Antibody Fv variants against Actinomycetes valyl-tRNA synthetase

Target, valyl-tRNA synthetase, possibly one domain (residues unprefixed): MSFQAYLDTIEEKTGLTPRQLIEIAQSRGYDDASVKAGVILDWLKADYGLGRGHGMALVHVIKRGPQIDAKHVGTTGSHSDESDVLWLDGKATKPA

Starting Fv (heavy chain H:, light chain L:, each numbered sequentially): VH: QVELVQSGAEVKKPGESLKISCKGSGYLSDLTFIGWVRQAPGKGLEWMGEIYPGFDVIEYSPSFQGQVTISADKSISTAYLQWSSLKASDTAMYYCARYSLFINAFQYWGQGTLVTVSS VL: DIALTQPASVSGSPGQSITISCTGTSSDVLADLDVSWYQQHPGKAPKLMIYEDSKRPSGVSNRFSGSKSGNTASLTISGLQAEDEADYYCSSYDDDLDVFVFGGGTKLTVL

The two are predicted to dock like this:
Amino acid sequence: MSFQAYLDTIEEKTGLTPRQLIEIAQSRGYDDASVKAGVILDWLKADYGLGRGHGMALVHVIKRGPQIDAKHVGTTGSHSDESDVLWLDGKATKPA
Amino acid sequence: QVELVQSGAEVKKPGESLKISCKGSGYLSDLTFIGWVRQAPGKGLEWMGEIYPGFDVIEYSPSFQGQVTISADKSISTAYLQWSSLKASDTAMYYCARYSLFINAFQYWGQGTLVTVSS
Amino acid sequence: DIALTQPASVSGSPGQSITISCTGTSSDVLADLDVSWYQQHPGKAPKLMIYEDSKRPSGVSNRFSGSKSGNTASLTISGLQAEDEADYYCSSYDDDLDVFVFGGGTKLTVL
Repeated sequence: MSFQAYLDTIEEKTGLTPRQLIEIAQSRGYDDASVKAGVILDWLKADYGLGRGHGMALVHVIKRGPQIDAKHVGTTGSHSDESDVLWLDGKATKPA
Repeated sequence: QVELVQSGAEVKKPGESLKISCKGSGYLSDLTFIGWVRQAPGKGLEWMGEIYPGFDVIEYSPSFQGQVTISADKSISTAYLQWSSLKASDTAMYYCARYSLFINAFQYWGQGTLVTVSS
Repeated sequence: DIALTQPASVSGSPGQSITISCTGTSSDVLADLDVSWYQQHPGKAPKLMIYEDSKRPSGVSNRFSGSKSGNTASLTISGLQAEDEADYYCSSYDDDLDVFVFGGGTKLTVL
């Protein structure tokens, strides 16, 4: 599963785009460096039913932004995403 | 490439404490984590829990919650599994393994640490 | 919790194909979950053979293939060789319950 596929599945499960979820997280102050990832994960599970894998994908974007950095892919050096920047504005609006 | 090197075999008595380690070579990103897997003699693999070192997130299997402590020292790329009081039933091989959310699997495994607990 | 059921053992002769099954205990649980497969030789660490139901990591022989239909995942090994004799585990992550589960394991004997 690509990183973008995690975000697309989040939209399917919640009915919200990744950007909408990130904006809600920001309104709660979850983009503050002092906020622990576990707090964000608990919130995503409780309010949106998202498990740890999908939740960690959102935590990454909340904390690091949408850029896919080679060091964040791990030592395999590969991922199946078509772009180095994640699309946050919903599946229906993705560039072709 | 990625290598996970675990601490050596341990022979302990019931009631003793123990902390075993798993040192990773290569970069540990925010989207990878270290899992701990137990294998009792002649038995199958059991997931114990995991740690996301980049975010200090720790998860335990319900079967192991409260029985072990998982921790990490990100500055030396090392994860730990710890018991405060060993039991004979803790005799097993313990593996660490690296999981990536990009493949949803444990791709890299340590060599294992054999823990023997006997009186 | 998910439990994954595998046969305790399977056997085949060199050159044959064999299939190892992995079935969830609820009737449709695996349909929406990624399944991975691990090979373990005696005294060695497990090795990832299949991820995302059917994908092979670099360095894994194309004699190993994975598939999933409904609640059953399958590992197929074609052209059996002596070195394929090992224990094989399926595994999945339940995103709703936040648990990883391994199947009970299948011992493959090459006769």

All complexes here are computer models, so structures and binding outcomes alike are predicted rather than measured.

1. Q: What does H:p.Ser29Asn/H:p.Leu31Arg do to the starting Fv, where H:Ser29 hydrogen-bonds to the His72 backbone and H:Leu31 rests against Phe3 and His60? A: Predicted affinity falls, and the start remains the current lead. The variant cannot be placed reliably, but arginine may suit this aromatic patch less well than leucine.

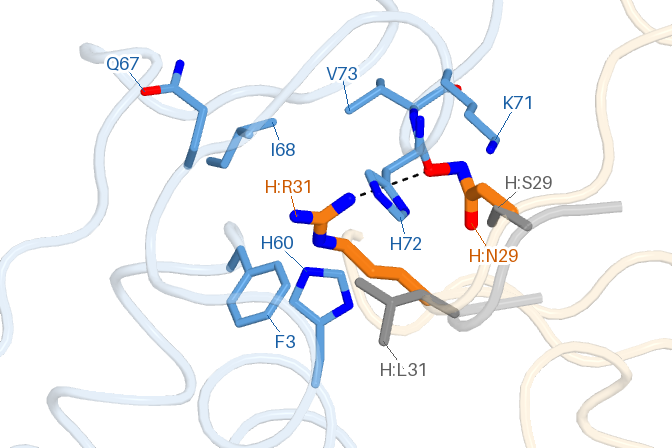
H:p.Ser29Asn/H:p.Leu31Arg near Phe3, His60 and His72, with old side chains gray, new ones orange and target residues blue. Each close-up shows one of several predicted models, with close polar atoms joined by dashes; the text follows the consensus of the predictions, so the two can differ.

2. Q: H:Leu28 has no steady contact, H:Ser29 touches His72, and H:Tyr52 meets Met56 and hydrogen-bonds to Arg52. How does H:p.Leu28Ile/H:p.Ser29Gly/H:p.Tyr52Leu fare? A: It is predicted to be harmless, but is not kept. H:Gly29 only grazes His72, while H:Leu52 retains Met56. Neighbours pick up contacts with His72 and Arg52, perhaps compensating.

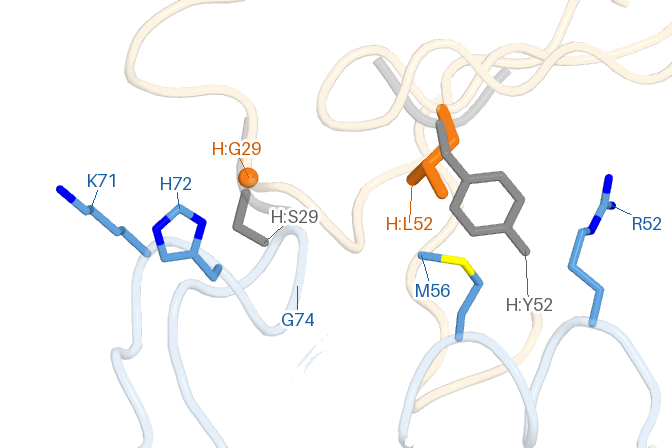
H:p.Ser29Gly/H:p.Tyr52Leu near Arg52, Met56 and His72.

3. Q: What follows from H:p.Phe55Tyr, in a ring lying against Ala37, Met56, Val59 and Lys63? A: Predicted affinity is about level, and the current lead stays. Tyrosine keeps that packing and hydrogen-bonds to His60, which may only repay the cost of taking its hydroxyl out of water.

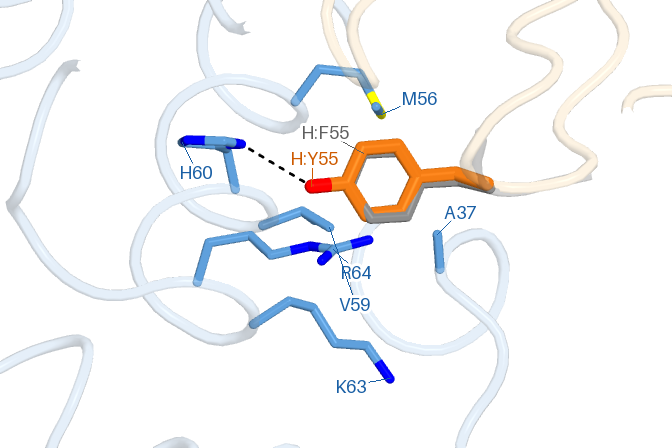
H:p.Phe55Tyr among Ala37, Met56, His60 and Lys63.

4. Q: H:Phe33 and H:Arg98 have little or no contact, H:Glu59 forms a salt bridge with Arg52, and H:Phe102 touches Phe3 and Val73. What about H:p.Phe33Tyr/H:p.Glu59Phe/H:p.Arg98Ser/H:p.Phe102Met? A: A predicted gain makes this the current lead. H:Phe59 trades the bridge for packing against Leu41 and Arg52, H:Met102 adds Ile68, H:Tyr33 brushes Met56, and H:Ser98 has no steady partner. Broader nonpolar contact may help, but no single edit can be credited.

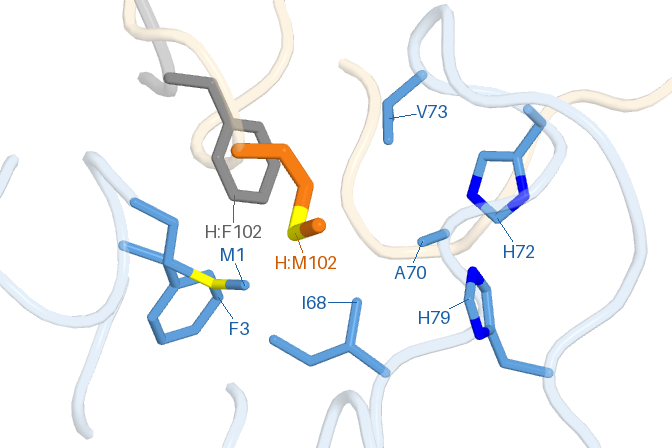
H:p.Phe102Met beside Phe3, Ile68 and Val73.

5. Q: How does H:p.Ser100Glu/H:p.Met102Phe compare, given that H:Ser100 lacks a steady contact and H:Met102 meets Phe3, Ile68 and Val73? A: Predicted affinity rises, and both edits carry forward. The restored phenylalanine now lies against Ser2, Phe3, Tyr6 and Ala57, its backbone hydrogen-bonded to that of Met1. This aromatic fit may explain the gain, though H:Glu100, also without a partner, could act indirectly.

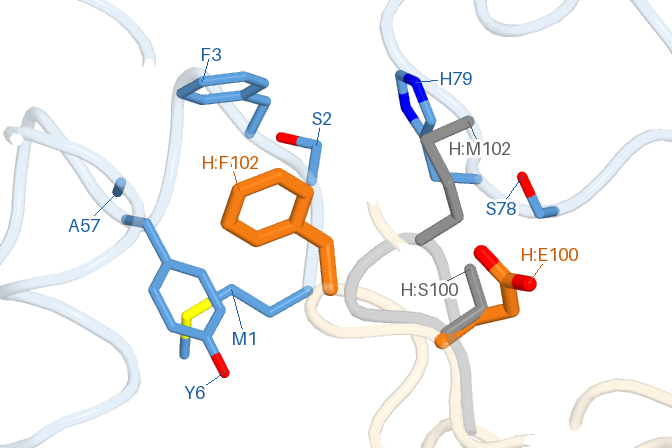
H:p.Ser100Glu/H:p.Met102Phe near Met1, Phe3 and Tyr6, with the old binder laid onto the new pose.

6. Q: H:Tyr52 touches Met56, H:Phe55 covers Ala37 and the helix around His60, and H:Phe59 meets Leu41 and Arg52. What does H:p.Tyr52Leu/H:p.Phe55Tyr/H:p.Phe59Glu do? A: It is predicted to be helpful and becomes the current lead. H:Leu52 keeps Met56, H:Tyr55 hydrogen-bonds to His60, and H:Glu59 regains the Arg52 salt bridge. The first two edits appear in neutral variants 2 and 3, so the bridge is a plausible cause, though it is not isolated.

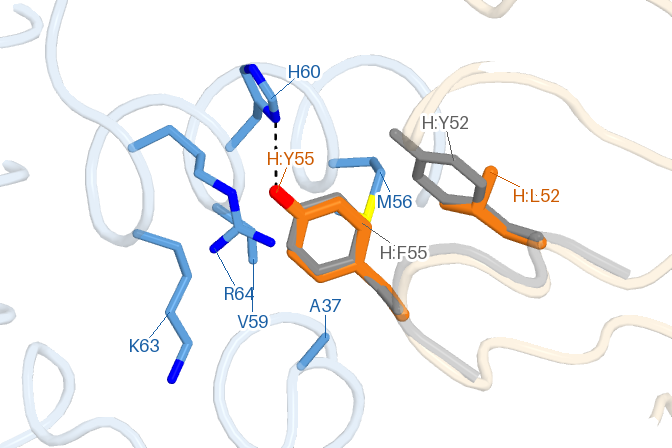
H:p.Tyr52Leu/H:p.Phe55Tyr near Ala37, Met56 and His60.

7. Q: H:Asp30 pairs with Arg64 and L:Asp98 with Lys45, while H:Leu31 touches His60 and His72, and H:Phe102 engages the target's N-terminal stretch. What comes of H:p.Asp30Gln/H:p.Leu31Arg/H:p.Phe102Tyr/L:p.Asp98Glu? A: The predicted loss is large, and the variant is dropped. L:Glu98 keeps its salt bridge, but H:Gln30 cannot form one, H:Arg31 makes only glancing contacts, and H:Tyr102 loses the Met1 hydrogen bond. Several of these changes may contribute.

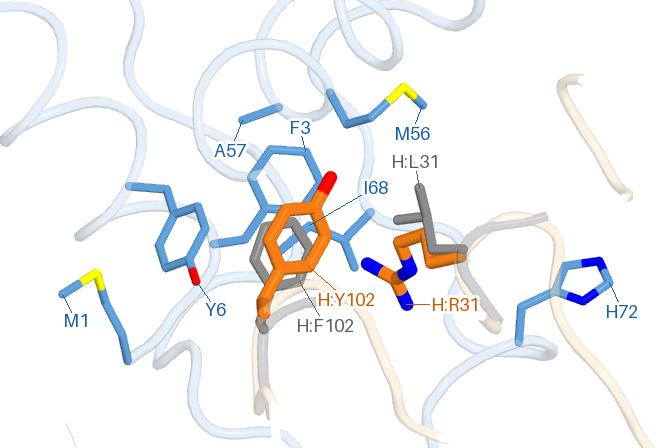
H:p.Leu31Arg/H:p.Phe102Tyr near Phe3, Tyr6 and His72.

8. Q: What happens with H:p.Leu52Lys/H:p.Leu101Ile, where H:Leu52 touches Met56 and H:Leu101 spans Tyr6, Gly53, Met56 and Ala57? A: The pair is predicted to be harmful and is set aside. H:Lys52 still reaches Met56, but H:Ile101 retains only a backbone hydrogen bond to Tyr6. Isoleucine's branching may fit poorly, or lysine may be repelled by nearby Arg52.

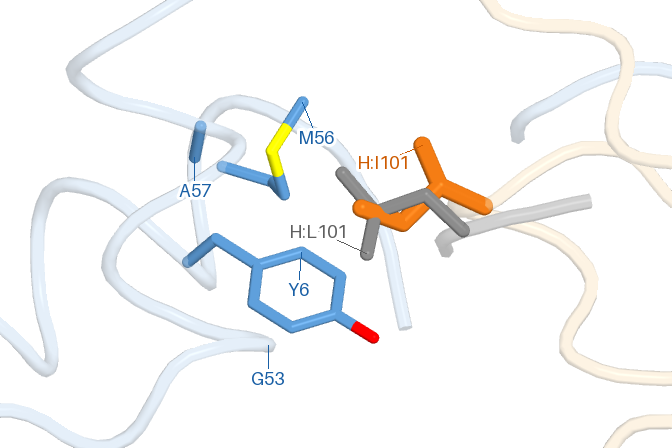
H:p.Leu101Ile beside Tyr6, Gly53, Met56 and Ala57.

9. Q: H:Val57 sits against Leu41. What is the effect of H:p.Val57Ala? A: Predicted affinity falls, so valine stays. Alanine loses Leu41 and merely skims Arg52, probably being too short to maintain the hydrophobic contact.

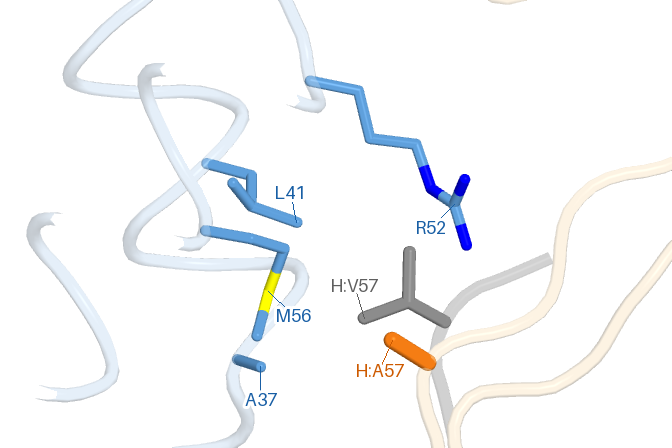
H:p.Val57Ala near Leu41 and Arg52.

10. Q: H:Ser29 hydrogen-bonds to His72 and H:Asn104 to Tyr6, H:Ile103 has no steady partner, and L:Asp98 engages Lys45, Gly51 and Arg52. How does H:p.Ser29Gly/H:p.Ile103Gly/H:p.Asn104Pro/L:p.Asp98Asn fare? A: Predicted affinity hardly moves, and the current lead stands. The new heavy-chain residues make only faint contacts, and L:Asn98 keeps just the Arg52 packing. Fresh hydrogen bonds from H:Asp30 to His72 and H:Gln107 to Thr76 may offset the lost Lys45 salt bridge.

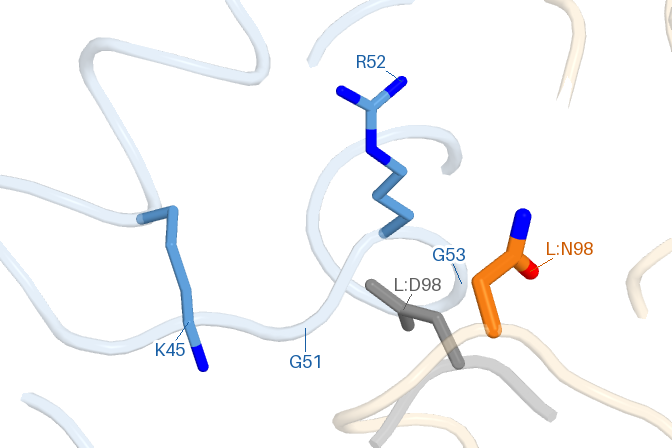
L:p.Asp98Asn beside Lys45, Gly51 and Arg52.

11. Q: What does H:p.Leu31Ser do, at a leucine touching His60 and His72? A: Predicted affinity falls sharply, and the edit is discarded. Serine finds no steady contact, and H:Tyr55 and H:Leu101 lose their hydrogen bonds to His60 and Tyr6. Leucine's nonpolar bulk appears to help seat the neighbouring loops too.

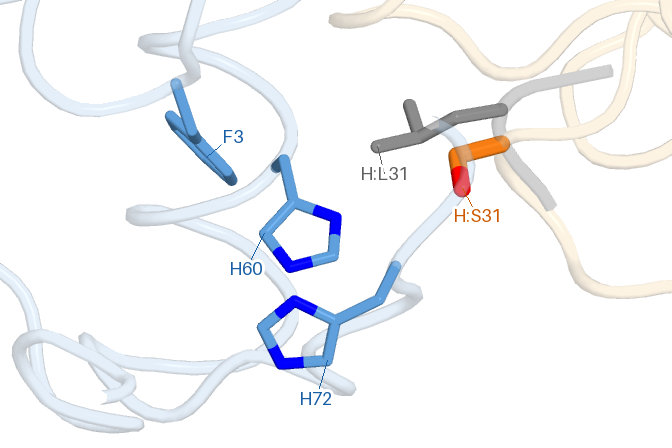
H:p.Leu31Ser near Phe3, His60 and His72.

12. Q: H:Ile103 has no lasting target contact. What follows from H:p.Ile103Thr? A: It is predicted to be harmless, and the current lead is unchanged. Threonine hydrogen-bonds to Ser78, perhaps merely replacing bonds that both would otherwise make with water.

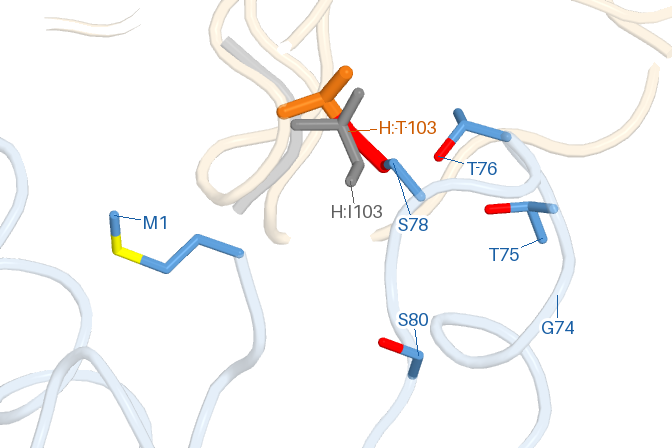
H:p.Ile103Thr near Met1, Thr76 and Ser78.

13. Q: H:Leu31 meets His60 and His72, H:Tyr55 contacts Ala37, Met56, His60 and Lys63, and L:Asp96 grazes Lys45. What about H:p.Leu31Asp/H:p.Tyr55Leu/L:p.Asp96Ser? A: A large predicted loss rules it out. The modelled placement is too uncertain to assign contacts. Removing H:Leu31 could suffice, judging by variant 11, though losing the tyrosine ring may also matter.

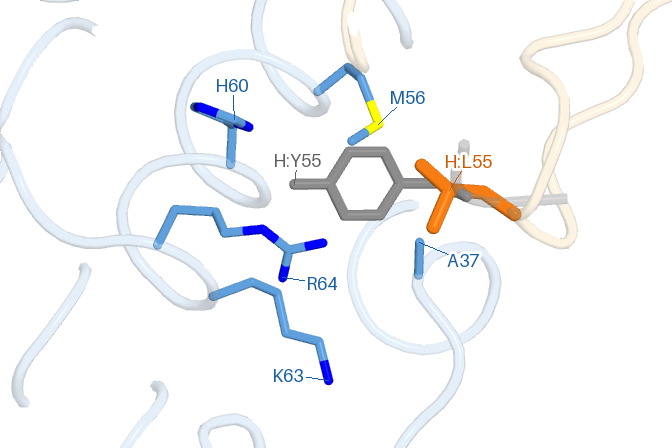
H:p.Tyr55Leu near Met56, His60 and Lys63, with the variant laid onto the earlier design's pose.

14. Q: How does H:p.Asn104Pro fare alone, replacing a residue that hydrogen-bonds to Tyr6? A: It is predicted to be helpful and joins the current lead. Proline scarcely reaches Tyr6, so contacts do not explain the result. It may stiffen the CDR-H3 loop in a useful shape, a benefit possibly masked by other edits in variant 10.

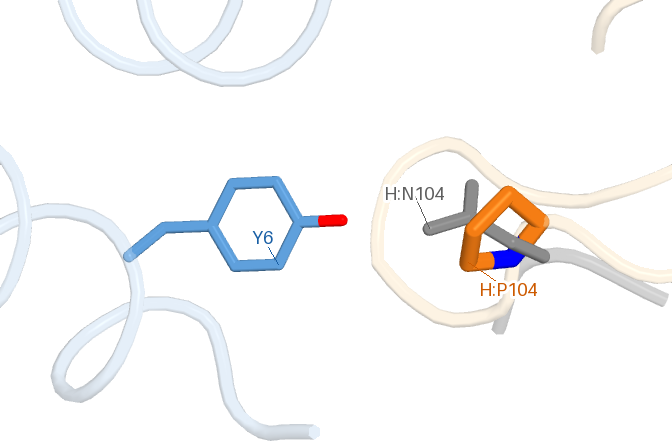
H:p.Asn104Pro beside Tyr6.

15. Q: H:Leu101 lies against Tyr6, Gly53, Met56 and Ala57. What comes of H:p.Leu101Asn? A: Predicted affinity rises, and the edit is kept. Asparagine touches only Gly53, hydrogen-bonding to its backbone, while Arg52 gains packing from H:Tyr33 and a salt bridge with H:Glu50. This polar network seems to outweigh the lost hydrophobic contact.

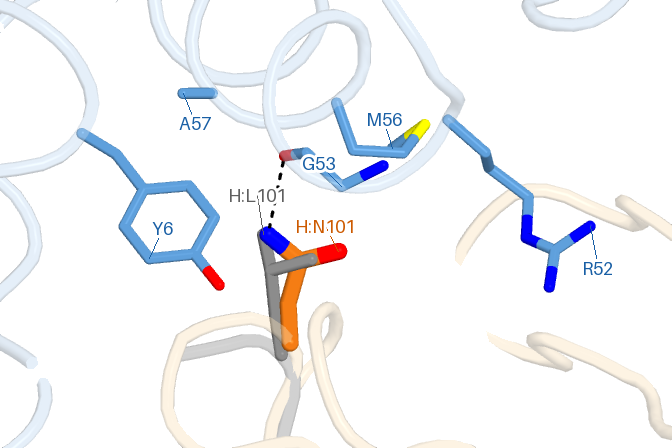
H:p.Leu101Asn near Tyr6, Arg52 and Gly53.

16. Q: H:Asp30 pairs with Arg64, H:Asn101 hydrogen-bonds to Gly53, H:Ile103 brushes Met1, and L:Asp98 pairs with Lys45. What does H:p.Asp30Phe/H:p.Asn101Asp/H:p.Ile103Val/L:p.Asp98Leu do? A: It is predicted to be very harmful and is not kept. H:Phe30, H:Val103 and L:Leu98 touch His60, Ser78 and Arg52 respectively, but both salt bridges vanish, and H:Asp101 loses the Gly53 hydrogen bond. The nonpolar contacts probably cannot replace these polar ones.

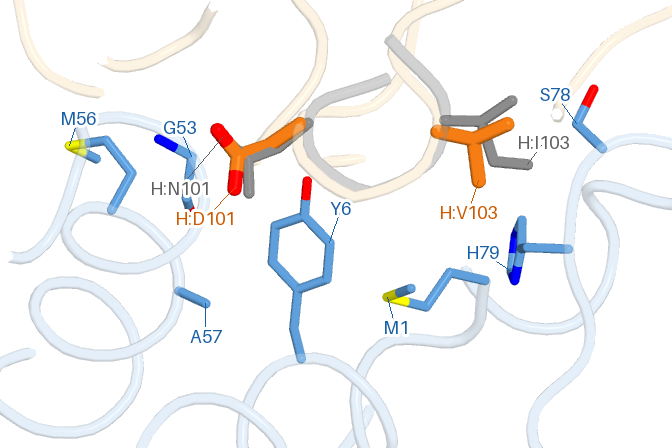
H:p.Asn101Asp/H:p.Ile103Val near Tyr6, Gly53 and Ser78.

The best design overall is variant 15, a large predicted gain over the start: VH: QVELVQSGAEVKKPGESLKISCKGSGYLSDLTYIGWVRQAPGKGLEWMGEILPGYDVIEYSPSFQGQVTISADKSISTAYLQWSSLKASDTAMYYCASYENFIPAFQYWGQGTLVTVSS VL: DIALTQPASVSGSPGQSITISCTGTSSDVLADLDVSWYQQHPGKAPKLMIYEDSKRPSGVSNRFSGSKSGNTASLTISGLQAEDEADYYCSSYDDDLDVFVFGGGTKLTVL

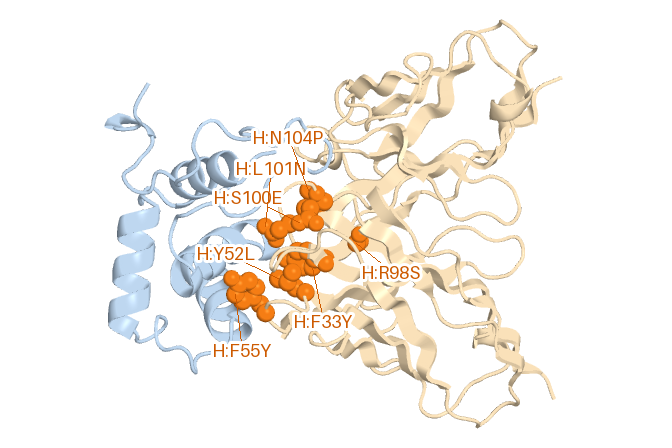
The final complex, with the target pale blue, the binder pale orange and side chains that differ from the start as orange spheres.

The predictions favor acidic residues facing the target's basic ones: H:Asp30 at Arg64, H:Glu50 and H:Glu59 at Arg52, and L:Asp98 at Lys45, although none is edited alone. They favor nonpolar bulk at H:Leu31 against Met56 and His60, and at H:Val57 against Leu41. Aromatic rings suit H:Tyr55, along the helix bearing His60, and H:Phe102, beside Phe3 and Tyr6. In CDR-H3, single edits support H:Asn101, which bonds to the Gly53 backbone, and the rigid H:Pro104.

The predictions argue against small polar or charged replacements for H:Leu31, shortening H:Val57 and, less certainly, giving up the Arg64 salt bridge. An extra hydrogen bond alone, as from H:Tyr55 or H:Thr103, need not raise predicted affinity.